Reading mutations in a minibinder against a cyclophilin-like domain

The target is a bacterial protein containing a cyclophilin-like domain, and the sequence shown may be only part of it.

Target sequence: MRKLAILMASILLVLSGCTAQKSISTEPQTTSSQTESVIPVEPSDEKTQKAEDTMRLLIGETEVPVTWENNVSVEALKELSPVTIQMSMYGGFEQVGPIGQSIVRNDVQTETSYGDIVLYSGNQIVIFYGSNSWAYTRLGHVDLSQQEMREMLGSGDVAITLE

The site has two parts: a hydrophobic N-terminal helix bearing L4, L7, M8, I11, V14 and L15, and a patch of strands bearing Y90, F93, E94, Y120, W134 and Y136. The binder has 80 residues and three helices.

Starting binder: SIFRKYEKGLSESNQQMLRNFQYLIEIFFENGGEGVEESLEIFARDFEKYKREASSEDLQQMKRIIKKILADLYEKYLLQ

All structures and outcomes here are computed, and none has been checked by experiment. Mutations are always in the binder. Each variant is compared with the reference, the best design up to that point.

Is predicted binding lower or higher after Q16->R + E30->R?

Result: Higher. Both sites are in the first helix. Q16 hydrogen-bonds to target S131 and rests on F93, while arginine keeps only the F93 contact. E30 hardly reaches the target, whereas R30 hydrogen-bonds to target S121, despite the like charge of nearby R105. Binder N20 also gains a bond to the backbone of target S133. The new bonds may outweigh the losses, though neither mutation can be credited alone. This variant becomes the reference.

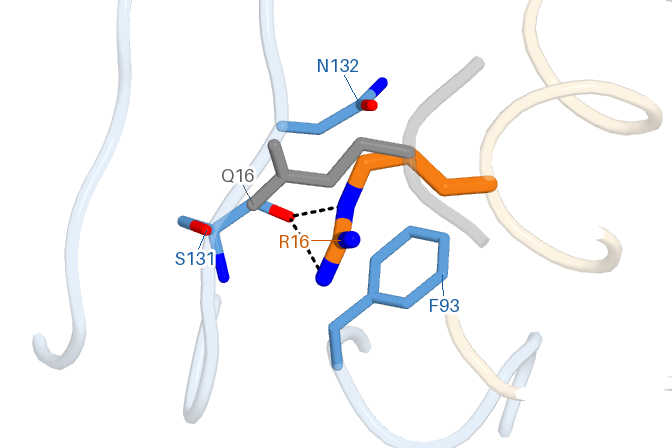
Q16->R beside target F93, S131 and N132, with the old side chain gray, the new one orange and target residues blue. Each close-up shows one of several predicted models, with close polar atoms joined by dashes; the text follows the consensus of the predictions, so the two can differ.

Is the R30->Y + Y77->H variant predicted to bind worse than the reference?

Result: Yes, it is worse. Tyrosine at 30 gives up the bond to target S121 and finds no lasting partner. In the third helix, Y77 lies against target L4, but the smaller, more polar histidine only grazes M1. Either loss could account for the decline.

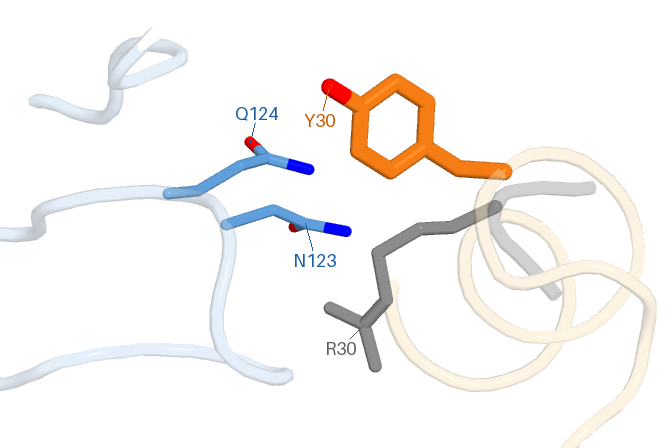
R30->Y near target N123 and Q124, with the old binder overlaid on the new pose.

Weaker or stronger in the prediction: the binder with E26->A?

Result: Weaker. In the first helix, the E26 carboxylate hydrogen-bonds to target Y120. Alanine cannot do this and touches target Y90 instead. Binder R16, N20 and I27 also lose contacts, suggesting that E26 helps seat the helix on the strands.

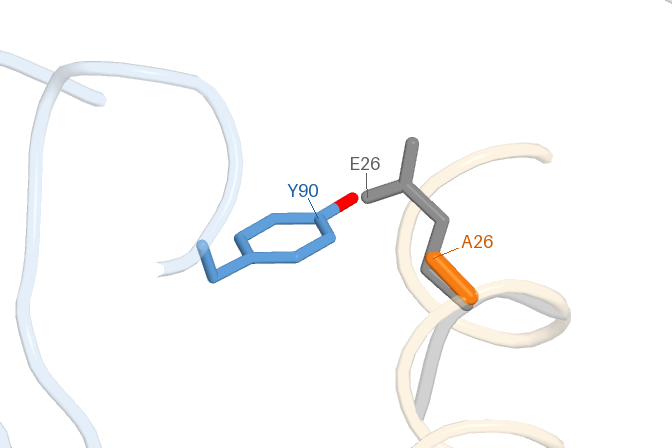
E26->A near target Y90, with the old binder overlaid on the new pose.

Comment on whether R19->K + Y74->F favours or disfavours predicted binding.

Result: It disfavours binding. R19, in the first helix, forms a salt bridge with target E94, lies against Y90 and F93, and bonds to Y90 through its backbone. Lysine keeps the charge but holds none of these contacts, and the binder shifts. F74, in the third helix, meets target M8 just as tyrosine does, so losing arginine's broad, flat guanidinium group is the likelier cause.

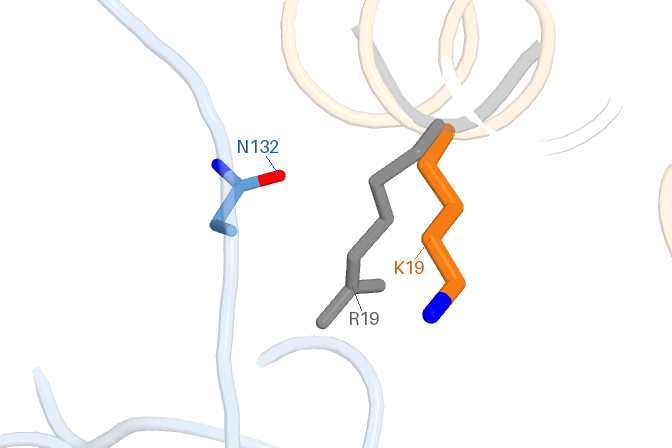
R19->K near target N132, with the old binder overlaid on the new pose.

Suppose L24->F + A44->P is introduced. What happens to predicted binding?

Result: Binding decreases sharply. In the reference, L24 in the first helix touches target I11, and A44 in the second touches V14. The variant cannot be placed reliably, so its contacts offer no explanation. Phenylalanine may crowd the interface, and proline tends to break helices.

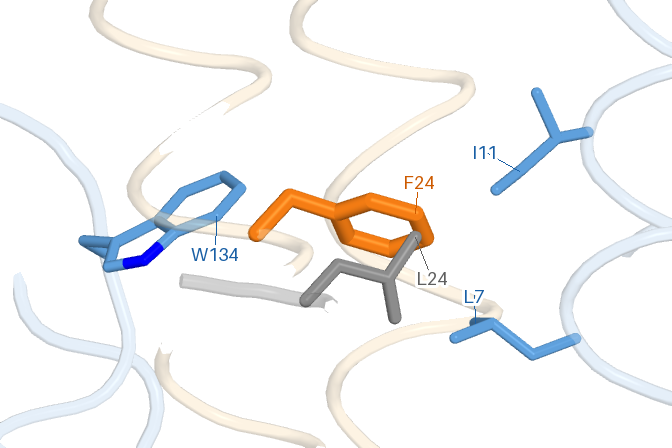
L24->F with target L7, I11 and W134.

Is predicted binding lower or higher after L24->V + F47->Y?

Result: Lower. The shorter valine loses target I11 and only brushes L7. In the second helix, Y47 keeps phenylalanine's contacts with target V14 and L15, but brings a hydroxyl to a greasy surface. The binder moves, and despite some new packing, its R19 loses the salt bridge to target E94. Either mutation might cause the shift.

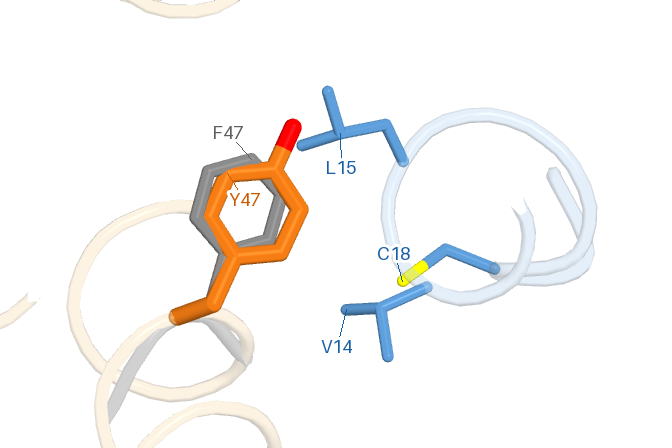
F47->Y beside target V14, L15 and C18, with the old binder overlaid on the new pose.

Is the F47->V + L70->R variant predicted to bind worse than the reference?

Result: Yes, it is worse, and its placement is too uncertain to read contacts from. In the reference, F47 covers target V14 and L15, while L70 in the third helix nestles among M8, I11 and L12. Shrinking the first and charging the second plausibly spoils this hydrophobic fit.

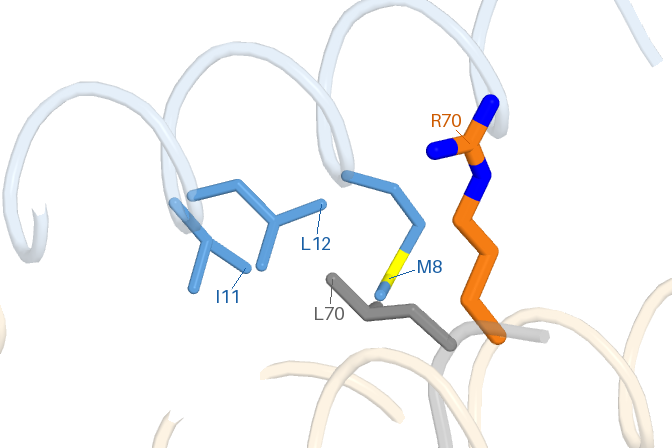
L70->R with target M8, I11 and L12.

Weaker or stronger in the prediction: the binder with Q15->A?

Result: Stronger. Q15, in the first helix, lies against target G91 and F93. Alanine keeps G91, and its backbone gains a hydrogen bond to target Y90, although binder Y23 loses one to Y136. A small, helix-favouring residue may let the backbone settle closer. This variant becomes the reference.

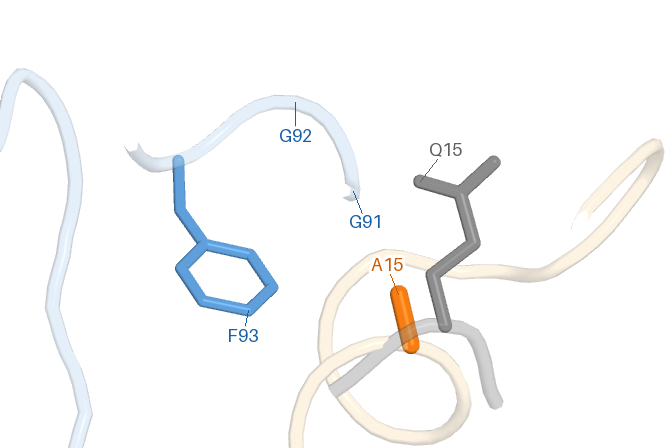
Q15->A beside target G91, G92 and F93.

Comment on whether Y23->R favours or disfavours predicted binding.

Result: It strongly disfavours binding. Y23, in the first helix, sits among the rings of target Y120, W134 and Y136. In this variant arginine finds no stable contact, the binder shifts, and its E7 and A15 lose their hold on target Y90. Leaving the aromatic cluster unfilled probably explains the drop.

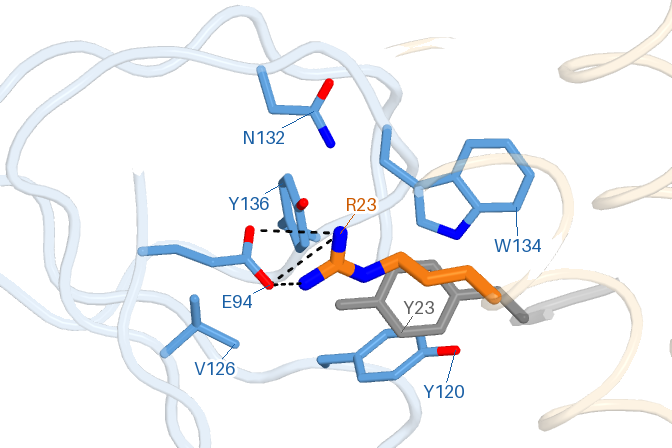
Y23->R with target E94, Y120, V126, N132, W134 and Y136.

Suppose E7->L + R30->M is introduced. What happens to predicted binding?

Result: Binding decreases. At loop position 7, leucine touches target Y90 as glutamate does. Methionine at 30 cannot replace arginine's hydrogen bond to target S121 and makes no lasting contact. Binder A15 and R19 also lose their backbone bonds to Y90, though Q22 gains a bond to it. Position 30 is a reasonable suspect, but is not tested alone.

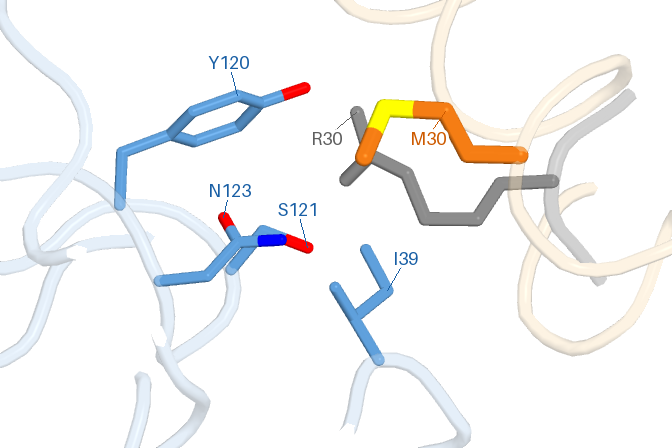
R30->M with target I39, Y120, S121 and N123.

Is predicted binding lower or higher after R30->Y + Y77->W?

Result: Much lower. Again tyrosine at 30 forfeits the bond to target S121. Tryptophan at 77 keeps target L4, but its binder neighbour L78 loses that contact, perhaps through crowding. Other contacts appear along the first helix, so the size of the drop is not well explained.

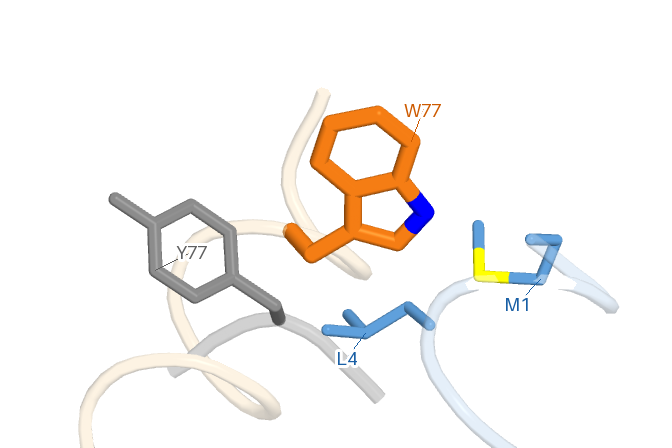
Y77->W beside target M1 and L4.

Is the D46->N + K68->M variant predicted to bind worse than the reference?

Result: No, it is far better. D46, in the second helix, scarcely reaches target S133. Asparagine is similar in size but neutral and able to donate hydrogen bonds, and it bonds to target Q109 and the S133 backbone. Binder Y23 regains its bond to Y136, while A15 loses its bond to Y90. Neither residue at 68, in the third helix, holds a target contact, so N46 is the likelier contributor, though an indirect effect of M68 remains possible. This variant becomes the reference.

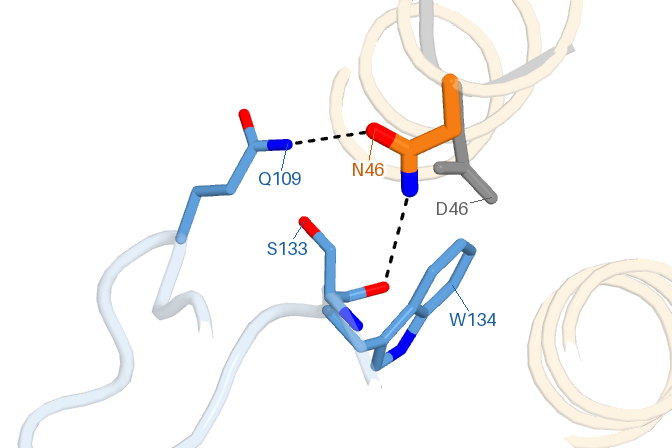
D46->N beside target Q109, S133 and W134.

Weaker or stronger in the prediction: the binder with Y23->D?

Result: Much weaker. Aspartate hydrogen-bonds to target Y120, but gives up tyrosine's packing against Y120, W134 and Y136 and its bond to Y136. Binder R45 and N46 also lose target Q109. A short, acidic side chain seems unable to fill this aromatic site.

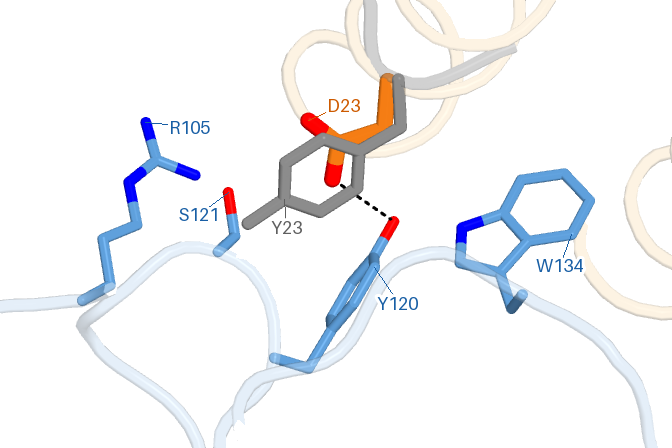
Y23->D near target R105, Y120, S121 and W134, with the old binder overlaid on the new pose.

Comment on whether Q22->F + N46->H favours or disfavours predicted binding.

Result: It strongly disfavours binding. In the first helix, F22 lies against target Y90, which glutamine only skims. H46 keeps the S133 backbone bond and leans on S133 and W134, but loses Q109. Binder R45 loses Q109 too, and S39 and F43 come away from W134. The bulkier histidine may unseat the second helix, though F22 could share the blame.

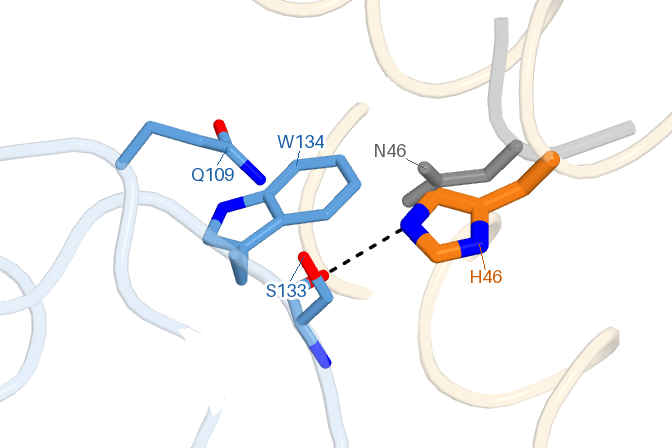
N46->H beside target Q109, S133 and W134.

Suppose Y23->R + I27->D is introduced. What happens to predicted binding?

Result: Binding increases. This time R23 lies against target Y120, W134 and Y136, keeps the Y136 hydrogen bond and adds a salt bridge to E94. One turn along, D27 trades isoleucine's contact with target W134 for a hydrogen bond to Y120. Binder L24 now reaches W134, and R30 also bonds to Y120. Aspartate may help position the arginine, but N46 and M68 are also new since Y23->R was tried alone, so the reversal cannot be assigned to D27 only. This variant becomes the reference.

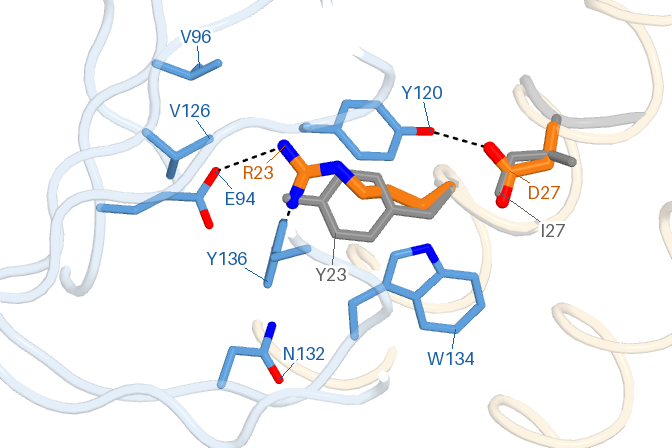
Y23->R + I27->D with target E94, V96, Y120, V126, N132, W134 and Y136.

That last variant is the best overall, with a confidently modelled interface and much better predicted binding than the start. It carries Q15->A + Q16->R + Y23->R + I27->D + E30->R + D46->N + K68->M.

Final binder: SIFRKYEKGLSESNARMLRNFQRLIEDFFRNGGEGVEESLEIFARNFEKYKREASSEDLQQMKRIIKMILADLYEKYLLQ

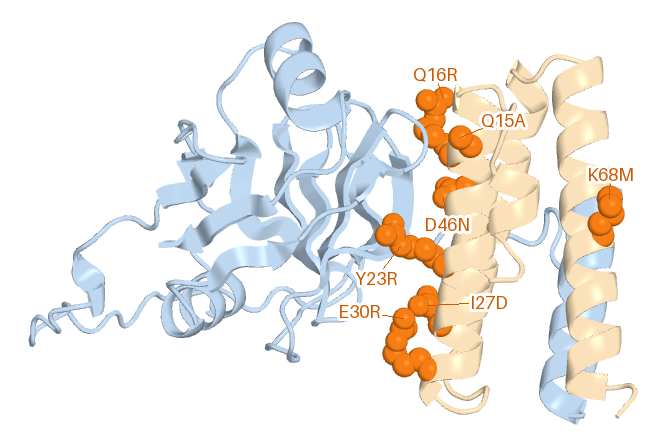
The final complex, with the target pale blue, the binder pale orange and side chains that differ from the start as orange spheres.

Against the target's N-terminal helix, the predictions favour keeping the binder's hydrophobic surface: L24 on I11, A44 and F47 on V14, L70 among M8, I11 and L12, and Y77 on L4. Variants that resize these residues or introduce charge or proline fare worse, although all of those mutations come in pairs.

On the strands and nearby loops, they favour a small residue at binder position 15, arginine at 19 for target E94, glutamate at 26 for Y120, arginine at 30 for S121, and asparagine at 46 for Q109 and S133. Position 23 needs a large side chain seated among target Y120, W134 and Y136: tyrosine, or arginine in the final setting with D27. The predictions argue against aspartate or an unsupported arginine at 23 and alanine at 26, and, on the evidence of paired mutations, against lysine at 19, tyrosine or methionine at 30, and histidine at 46.